The target is the BRCT domain of DNA ligase from Idiomarina loihiensis.

Target sequence: VQSDRLSGNTYVITGTLSTMTRDEAKSALEALGAKVASSVSKKTTALVAGENAGSKLTKAQSLGLDILDENALAELLSD

Starting antibody Fv, numbered sequentially along each chain: VH: QVQLVQSGSELKKPGASVKVSCKASGYKFKLYILNWVRQAPGQGLEWMGWIFALFGRSTYAQGFTGRFVFSLDTSVSTAYLQISSLKAEDTAVYYCARYSSKRDKKTNRYVYKAVWGQGTTVTVSS VL: DIQMTQSPSTLSASVGDRVTITCRASQSIVYFLAWYQQKPGKAPKLLIYKADILESGVPSRFSGSGSGTEFTLTISSLQPDDFATYYCQQLFIKSLTFGQGTKLEIK

Modelled complex:
Amino acid sequence: VQSDRLSGNTYVITGTLSTMTRDEAKSALEALGAKVASSVSKKTTALVAGENAGSKLTKAQSLGLDILDENALAELLSD
Amino acid sequence: QVQLVQSGSELKKPGASVKVSCKASGYKFKLYILNWVRQAPGQGLEWMGWIFALFGRSTYAQGFTGRFVFSLDTSVSTAYLQISSLKAEDTAVYYCARYSSKRDKKTNRYVYKAVWGQGTTVTVSS
Amino acid sequence: DIQMTQSPSTLSASVGDRVTITCRASQSIVYFLAWYQQKPGKAPKLLIYKADILESGVPSRFSGSGSGTEFTLTISSLQPDDFATYYCQQLFIKSLTFGQGTKLEIK
């Protein structure tokens, strides 16, 4: 962990990203102190959705969670 | 406020190359994702692709895989579009654009912003 | 890639008219849809993002609606400044494709 800027936040990544791999996205978020979980829950801060995001997207919407596209993710990581 | 200022118009012959620049200003330097968009005369907008500085990765839309190369020089906050082996059909206005979606702490909602360069006209004629 | 189909391609209308422009996505883009206005020689201007949120400084006669695959832009009472070309763009996943545009002309 290189920072705690995102400490206390949990993200779920679903689908395929085009600007980075899922592993790159996960490692970058964790380096900022975030958790990256495999399933969506009410504790999820936001869902990062790429191409072919499946049932996790539907669940995140039903829970009223923020959904981040790749531009939002990139901005989050670069701050 | 972020600005994107593009290089000036270019007149080229078929077979030549061109390099369009897009300089970001108005903030402490960071380039995130930068988009390139083409508009041929009298035609609609075409997304050409994007480049992400953090991972140095470019993604090109279908039809722009080949003669079109995106690059960045983060030391001078500048993105580049290079087009090689120019053809008459490359005649167009080329835009750079930055889209951002940032959470507003007061409203807890994501606010979208779009910043466009002024466009660079590239004319390819014999 | 997600295809964005805009209709109509050309729309003739008079000042004061209510006009509606539609945009259909080939697969769900949730609500990640933007509408732009473009006048000749100018870069596009953002009007609406996330399908229905009006950008700051855009007149309230503009509104957007829709989600999933079907979206509309409505101008409730057309003004002279509104004659322009309008584009939708999906912003959900890569190839951030545009609709082909709707040219709004004075009748």
């Amino acid at each position: 962990v290189q920072s705690d800027r995102l400490s206390g936040n949990t993200y779920v990544i679903t689908g395929t990203l085009s600007t980075m791999t899922r592993d790159e996205a996960k490692s970058a978020l964790e380096a900022l102190g975030a958790k990256v979980a495999s399933s969506v829950s009410k504790k999820t801060t936001a869902l990062v959705a790429g191409e072919n995001a499946g049932s996790k997207l539907t669940k995140a919407q039903s829970l009223g969670l923020d959904i981040l596209d790749e531009n939002a993710l990139a901005e989050l990581l670069s701050d | 406020q972020v600005q994107l200022v593009q290089s000036g118009s270019e007149l080229k012959k078929p077979g030549a190359s061109v390099k369009v620049s897009c300089k970001a200003s108005g903030y402490k330097f960071k380039l995130y994702i930068l988009n390139w968009v083409r508009q041929a005369p009298g035609q609609g907008l075409e997304w050409m692709g994007w480049i992400f500085a953090l991972f140095g990765r470019s993604t090109y839309a279908q039809g722009f895989t080949g003669r079109f190369v995106f690059s960045l020089d983060t030391s001078v906050s500048t993105a580049y579009l290079q087009i090689s082996s120019l053809k008459a059909e490359d005649t167009a206005v080329y835009y750079c654009a930055r889209y951002s979606s940032k959470r507003d702490k007061k409203t807890n909602r994501y606010v979208y912003k779009a910043v466009w360069g002024q466009g660079t006209t590239v004319t390819v004629s014999s | 890639d997600i295809q964005m189909t805009q209709s109509p391609s050309t729309l003739s209308a008079s000042v004061g008219d209510r006009v509606t422009i539609t945009c259909r996505a080939s697969q769900s883009i949730v609500y990640f849809l933007a509408w732009y206005q473009q006048k000749p020689g100018k870069a596009p201007k953002l009007l609406i993002y996330k399908a229905d949120i009006l950008e700051s400084g855009v007149p309230s006669r503009f509104s957007g609606s829709g989600s999933g695959t079907e979206f509309t832009l409505t101008i409730s009472s057309l003004q002279p400044d509104d004659f322009a070309t309008y584009y939708c763009q999906q912003l959900f996943i890569k190839s951030l494709t545009f609709g082909q545009g709707t040219k709004l002309e004075i009748k």

All structures and outcomes here come from computer prediction, and none has been confirmed by experiment.

## Design 1

Q: Light Phe92, in CDR-L3, packs against the target's Ala49 and Leu57. Is predicted binding diminished by light Phe92 to Asn?

A: Yes, diminished. Asn92 only grazes target Ala49 and Gly50. Light Ile93 also loses target Gly50, and heavy Ser101 loses its backbone hydrogen bond to target Glu75. A small polar amide probably cannot cover this nonpolar patch as the ring does. The starting design stays the best so far.

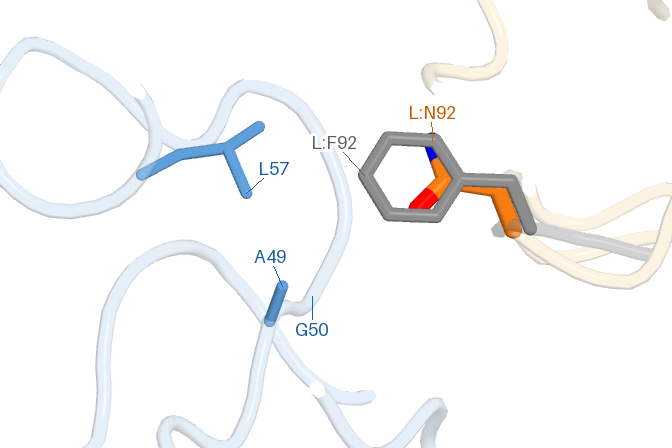
Light Phe92 to Asn beside target Ala49, Gly50 and Leu57, with the old side chain gray, the new one orange and target residues blue. The close-ups each come from a single predicted structure, whose polar contacts are dashed; the description keeps to bonds found in a majority of the models.

## Design 2

Q: Light Lys94, in CDR-L3, rests against target Ser18. True or false: with light Lys94 to Ser, the antibody is predicted to bind less well than the best design so far.

A: False; it is predicted to bind about as well. Ser94 makes only faint contact with target Ser18 and Glu51, which suggests that the long lysine side chain adds little here. The mutation is not kept.

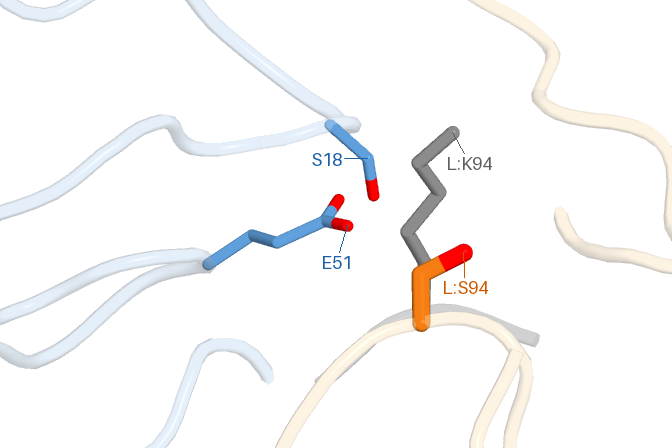
Light Lys94 to Ser, with target Ser18 and Glu51.

## Design 3

Q: Heavy Leu54, in CDR-H2, has no consistent target contact, and heavy Tyr99, in CDR-H3, just brushes target Asn71. With heavy Leu54 to Lys and heavy Tyr99 to Phe, is the variant a stronger predicted binder than the best design so far?

A: Yes, stronger. Lys54 still has no consistent partner and Phe99 still only brushes target Asn71, so the contacts do not explain the gain. An added positive charge might suit this acidic target, but neither mutation can be credited alone. Both are carried forward.

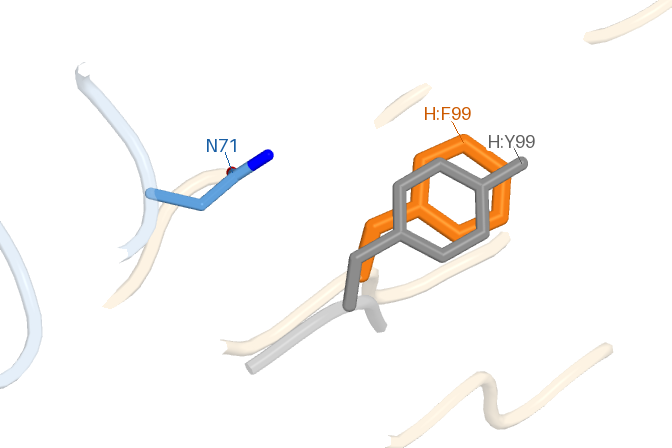
Heavy Tyr99 to Phe, with target Asn71.

## Design 4

Q: In the best design so far, light Lys94 lies against target Ser18 and forms a salt bridge with target Glu51. Is predicted binding preserved, improved or reduced following light Lys94 to Arg?

A: Preserved. Arg94 makes the same contacts, as one long, positive side chain replacing another often does. Since serine is also tolerated, the charge may not be essential. Lysine stays.

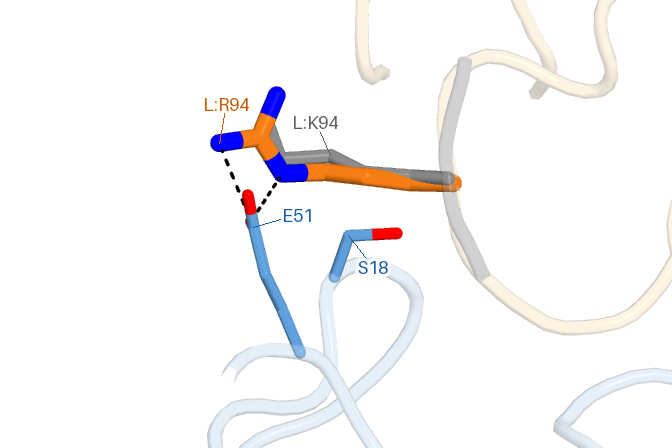
Light Lys94 to Arg, with target Ser18 and Glu51.

## Design 5

Q: Heavy Ser101, in CDR-H3, packs against target Ala72, while light Leu96, in CDR-L3, skims target Asn71. Is heavy Ser101 to Ala together with light Leu96 to Pro positive, negative or null for predicted affinity?

A: Strongly negative, most likely. Ala101 still meets target Ala72, but Pro96 has no stable target contact, and light Lys94 comes away from target Ser18. Proline restricts the backbone and may distort CDR-L3, although this pair cannot separate the two effects. Neither mutation is kept.

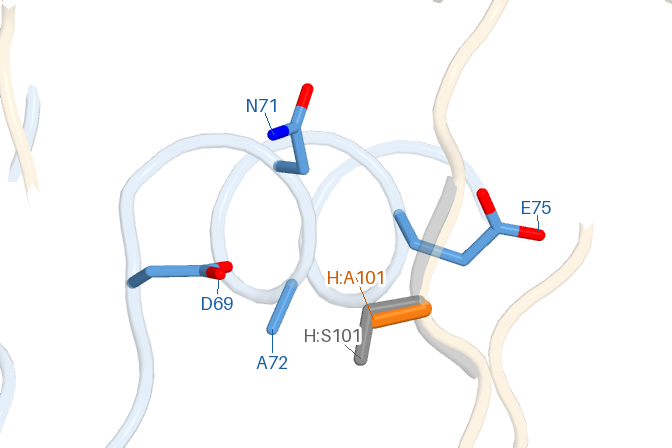
Heavy Ser101 to Ala, with target Asp69, Asn71, Ala72 and Glu75.

## Design 6

Q: Heavy Ile33, in CDR-H1, sits against target Thr19 and Ala74. Does heavy Ile33 to Phe diminish predicted binding?

A: Yes, and by a large margin. Phe33 keeps target Ala74 but trades Thr19 for Asn71. The space between the target's Thr19 loop and its Ala74 helix probably fits a compact branched side chain and is too tight for a ring. Isoleucine stays.

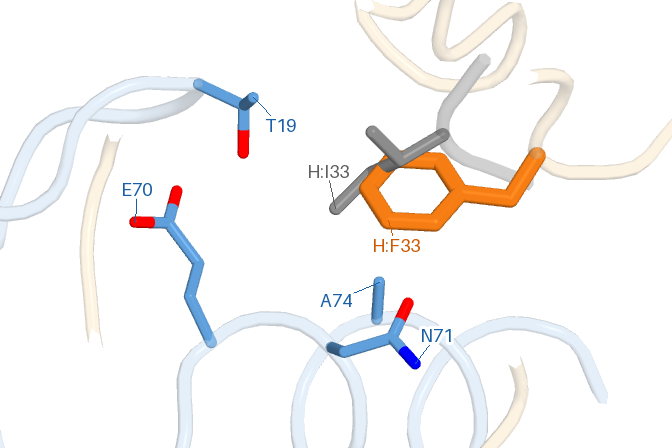
Heavy Ile33 to Phe, with target Thr19, Glu70, Asn71 and Ala74.

## Design 7

Q: Light Leu96 makes only slight contact with target Asn71. True or false: light Leu96 to Arg leaves the antibody a poorer predicted binder than the best design so far.

A: True, it is predicted to bind less well, even though Arg96 forms a salt bridge with target Asp69. This position typically lies near the junction of the heavy and light chains, where fitting a long charged group may cost more than the bridge returns. Leucine stays.

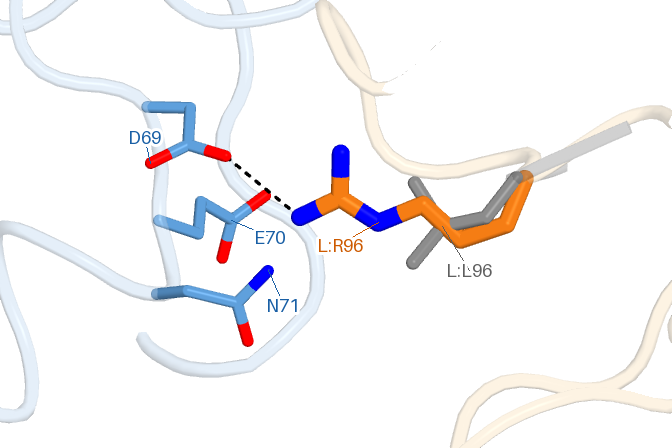
Light Leu96 to Arg, with target Asp69, Glu70 and Asn71.

## Design 8

Q: Light Ile93, in CDR-L3, packs against target Gly50 and Glu51. Is the light Ile93 to Gly variant expected to bind more strongly than the best design so far?

A: Yes, more strongly. Gly93 hardly meets target Glu51, but its surroundings rearrange. Light Ile2, in the framework, now reaches target Glu51, light Phe92 shifts from target Leu57 to Gly50, and heavy Phe55 gains target Leu77. Light Lys94 loses its salt bridge with target Glu51. Removing the side chain may let CDR-L3 settle more closely against the target's loop. The mutation is carried forward.

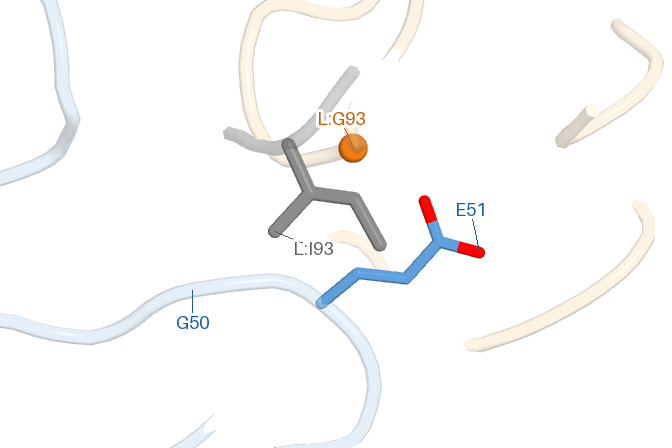
Light Ile93 to Gly, with target Gly50 and Glu51.

## Design 9

Q: Heavy Lys105, in CDR-H3, has no lasting contact with the target. Does heavy Lys105 to Pro preserve, improve or reduce predicted binding?

A: It preserves it. Pro105 also stays clear of the target, which probably explains the tolerance. Elsewhere, target Ser18 gains packing from heavy Trp50 and a hydrogen bond from heavy Thr59, without evident benefit. The mutation is not kept.

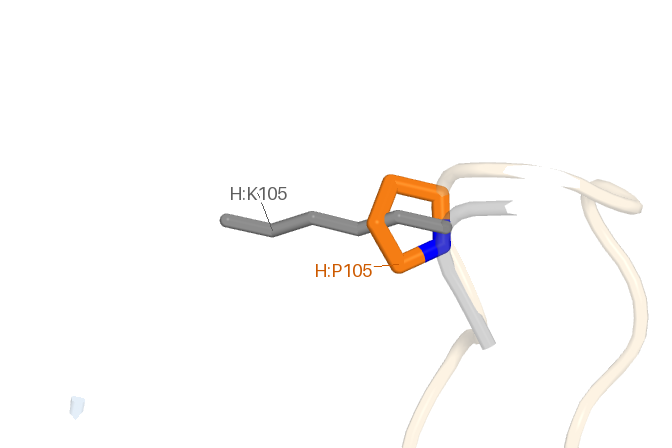
Heavy Lys105 to Pro, with no target residue near enough to be drawn.

## Design 10

Q: Light Phe32, in CDR-L1, packs against target Ile67 and Asp69. Light Lys94 now lies against target Thr16, Ser18 and Glu51, making backbone hydrogen bonds to the last two. Rate light Phe32 to Asn plus light Lys94 to Ser as positive, negative or null for predicted affinity.

A: Most likely negative, and sharply so. Asn32 scarcely reaches target Ile67 and Asp69, while Ser94 touches target Leu17 and Ser18 and hydrogen bonds to Ser18 and Glu51. Among other shifts, light Lys50 gains a salt bridge with target Asp66, and heavy Tyr110 loses target Ala72.

Losing the ring is the likelier cause, since Ser94 alone is tolerated in Design 2. That design lacks light Gly93, however, so the inference is uncertain. Neither mutation is kept.

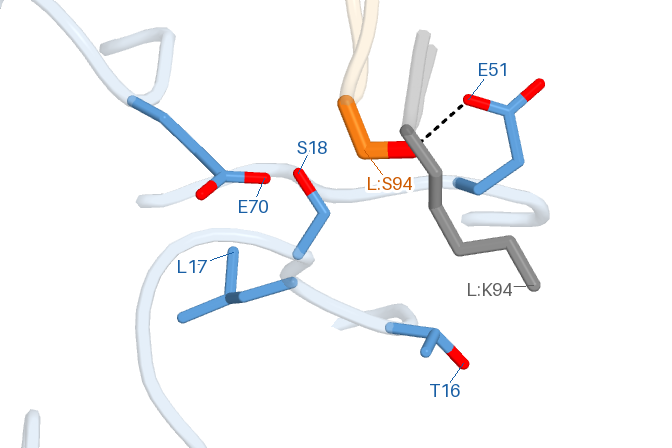
Light Lys94 to Ser, with target Thr16, Leu17, Ser18, Glu51 and Glu70.

## Design 11

Q: Heavy Leu31, in CDR-H1, rests on target Ser78, and light Gly93 lightly touches target Glu51. Is predicted binding diminished in the variant with heavy Leu31 to Asn and light Gly93 to Lys?

A: Yes, greatly diminished. Asn31 still meets target Ser78. Lys93 packs against target Glu51, which light Ile2 no longer reaches. Heavy Tyr32 loses target Ser78 and gains a hydrogen bond to target Glu75, while heavy Arg98 loses its salt bridge to that glutamate. Restoring bulk at light 93 may undo the fit that glycine allows, but both sites are disturbed and either mutation could be responsible. Neither is kept.

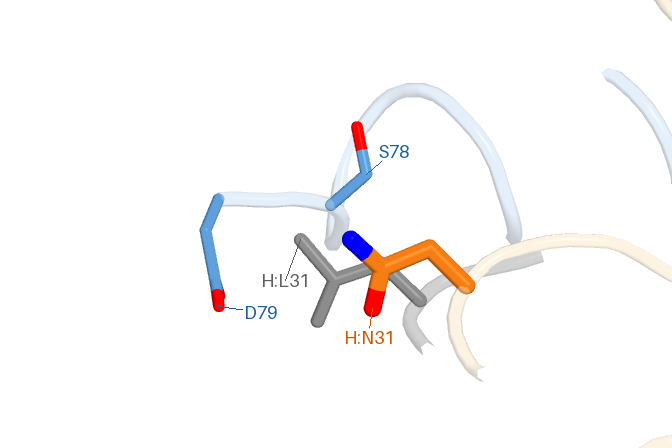
Heavy Leu31 to Asn, with target Ser78 and Asp79.

## Design 12

Q: Heavy Phe55, in CDR-H2, covers target Met20, Glu24 and Leu77. True or false: with heavy Phe55 to Trp, predicted binding falls below that of the best design so far.

A: False; it stays about level. Trp55 keeps target Met20 and exchanges Glu24 and Leu77 for Ala28. Heavy Ile33 loses target Thr19, while heavy Trp50 and Thr59 add contact with target Ser18. The site seems roomy enough for a larger ring, but offers no reward for it. Phenylalanine stays.

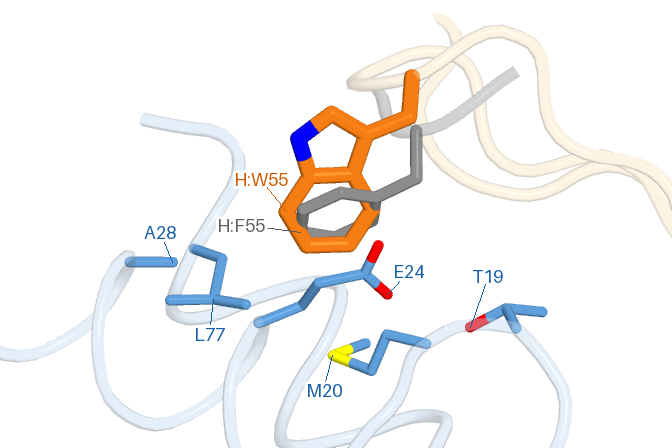
Heavy Phe55 to Trp, with target Thr19, Met20, Glu24, Ala28 and Leu77.

## Design 13

Q: At the same site against target Met20, Glu24 and Leu77, is the heavy Phe55 to Met variant a stronger predicted binder than the best design so far?

A: No, roughly equivalent. Met55 retains only target Met20, and heavy Trp50 adds packing on target Ser18. Phenylalanine, tryptophan and methionine all reach target Met20, so hydrophobic contact there may matter more than aromatic shape. The mutation is not kept.

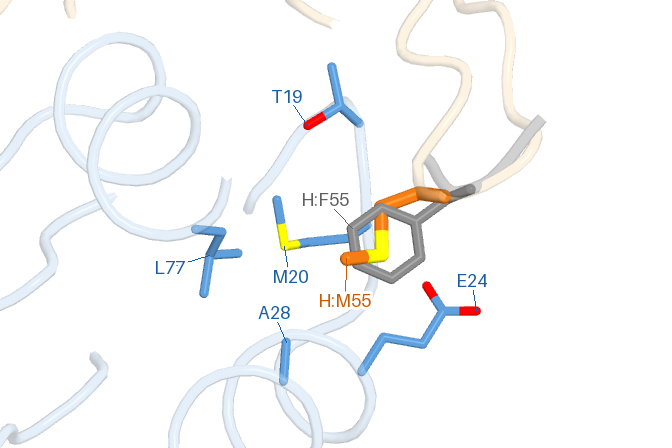
Heavy Phe55 to Met, with target Thr19, Met20, Glu24, Ala28 and Leu77.

## Design 14

Q: Light Leu91, in CDR-L3, grazes target Asp69 and Asn71. Following light Leu91 to Met, is predicted binding preserved, improved or reduced?

A: Preserved. Met91 touches the same residues just as lightly, so this swap between similarly sized nonpolar side chains probably changes little. Leucine stays.

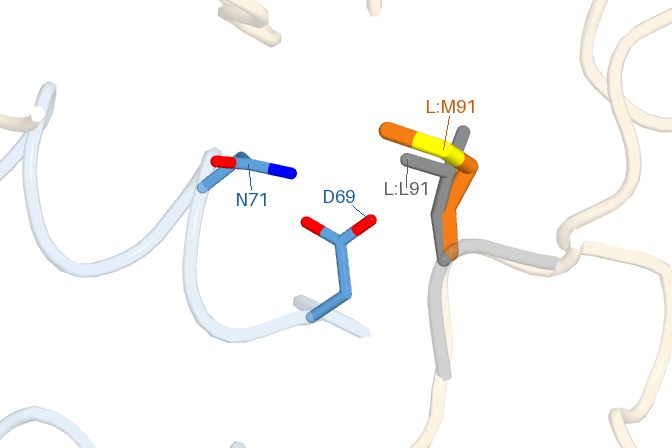
Light Leu91 to Met, with target Asp69 and Asn71.

## Design 15

Q: Heavy Trp50, in CDR-H2, hydrogen bonds to target Ser18 and packs against target Thr19 and Glu70. Rate heavy Trp50 to Tyr as positive, negative or null for predicted affinity.

A: Negative, most likely. Tyr50 keeps the Ser18 bond and Thr19 packing and adds hydrogen bonds to the backbone of both target residues, but loses Glu70. Heavy Thr59 loses its bond to the target's Ser18 backbone, and light Lys94 loses target Thr16 and its own backbone bond to Ser18. The new bonds seem to come at the expense of existing ones, and the smaller ring spans less surface. Tryptophan stays.

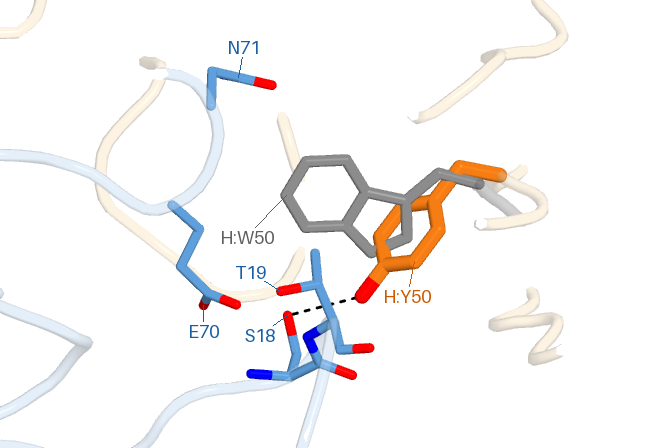
Heavy Trp50 to Tyr, with target Ser18, Thr19, Glu70 and Asn71.

## Design 16

Q: Heavy Phe52, in CDR-H2, packs against target Thr19, Met20 and Ala74, and heavy Ser101 against target Ala72. Do heavy Phe52 to Tyr and heavy Ser101 to Ala together diminish predicted binding?

A: No, it is essentially undiminished. Tyr52 keeps the same partners, Ala101 touches target Asn71 as well as Ala72, and heavy Tyr112 gains a hydrogen bond to target Asp69. Both changes are conservative and appear to leave the packing intact. This tolerance points to light Pro96 as the likelier problem in Design 5, though the backgrounds differ. Neither mutation is kept.

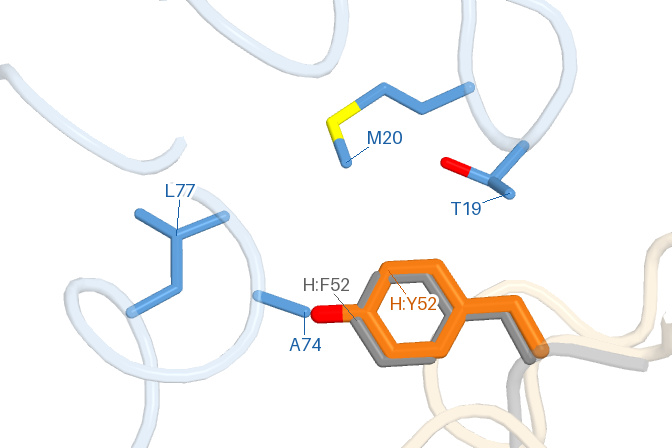
Heavy Phe52 to Tyr, with target Thr19, Met20, Ala74 and Leu77.

## The overall best design

Design 8 is the best overall and is predicted to bind better than the start, with a confidently modelled interface. It carries heavy Leu54 to Lys, heavy Tyr99 to Phe and light Ile93 to Gly. In its final model, heavy Lys54 rests against target Leu77.

Final sequence: VH: QVQLVQSGSELKKPGASVKVSCKASGYKFKLYILNWVRQAPGQGLEWMGWIFAKFGRSTYAQGFTGRFVFSLDTSVSTAYLQISSLKAEDTAVYYCARFSSKRDKKTNRYVYKAVWGQGTTVTVSS VL: DIQMTQSPSTLSASVGDRVTITCRASQSIVYFLAWYQQKPGKAPKLLIYKADILESGVPSRFSGSGSGTEFTLTISSLQPDDFATYYCQQLFGKSLTFGQGTKLEIK

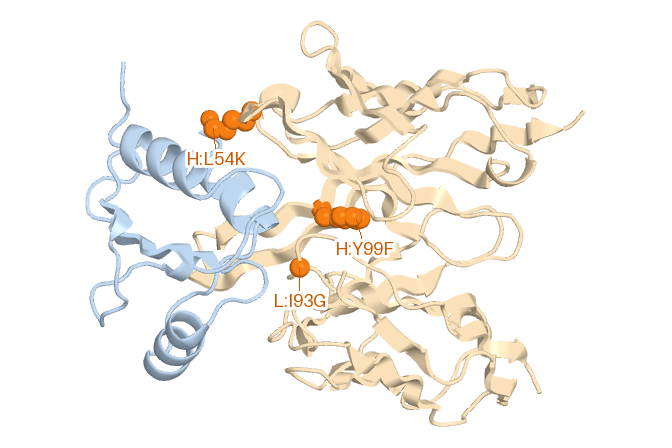
The whole final complex, with the target pale blue, the antibody pale orange and side chains that differ from the start as orange spheres.

## What this target wants

Around target Ser18, Thr19, Met20 and Ala74, the predictions favor closely fitted nonpolar and aromatic side chains: compact isoleucine at heavy 33, tryptophan at heavy 50, phenylalanine or tyrosine at heavy 52, and a sizeable hydrophobic residue at heavy 55. Heavy Arg57 and Arg98 pair with target Glu24 and Glu75, though neither is varied here. Heavy Lys54 and Phe99 are favored as a pair.

On the light chain, the predictions favor phenylalanine at 92 against target Ala49 and Gly50, glycine beside it at 93, leucine at 96 and probably phenylalanine at 32 against target Ile67. Light 91, light 94 and heavy 105 tolerate the single mutations tried.

The predictions disfavor phenylalanine at heavy 33, tyrosine at heavy 50, asparagine in place of light Phe92 and probably Phe32, and arginine or probably proline at light 96. They suggest that a new salt bridge or hydrogen bond is no guarantee of improvement, and that preserving the fit comes first.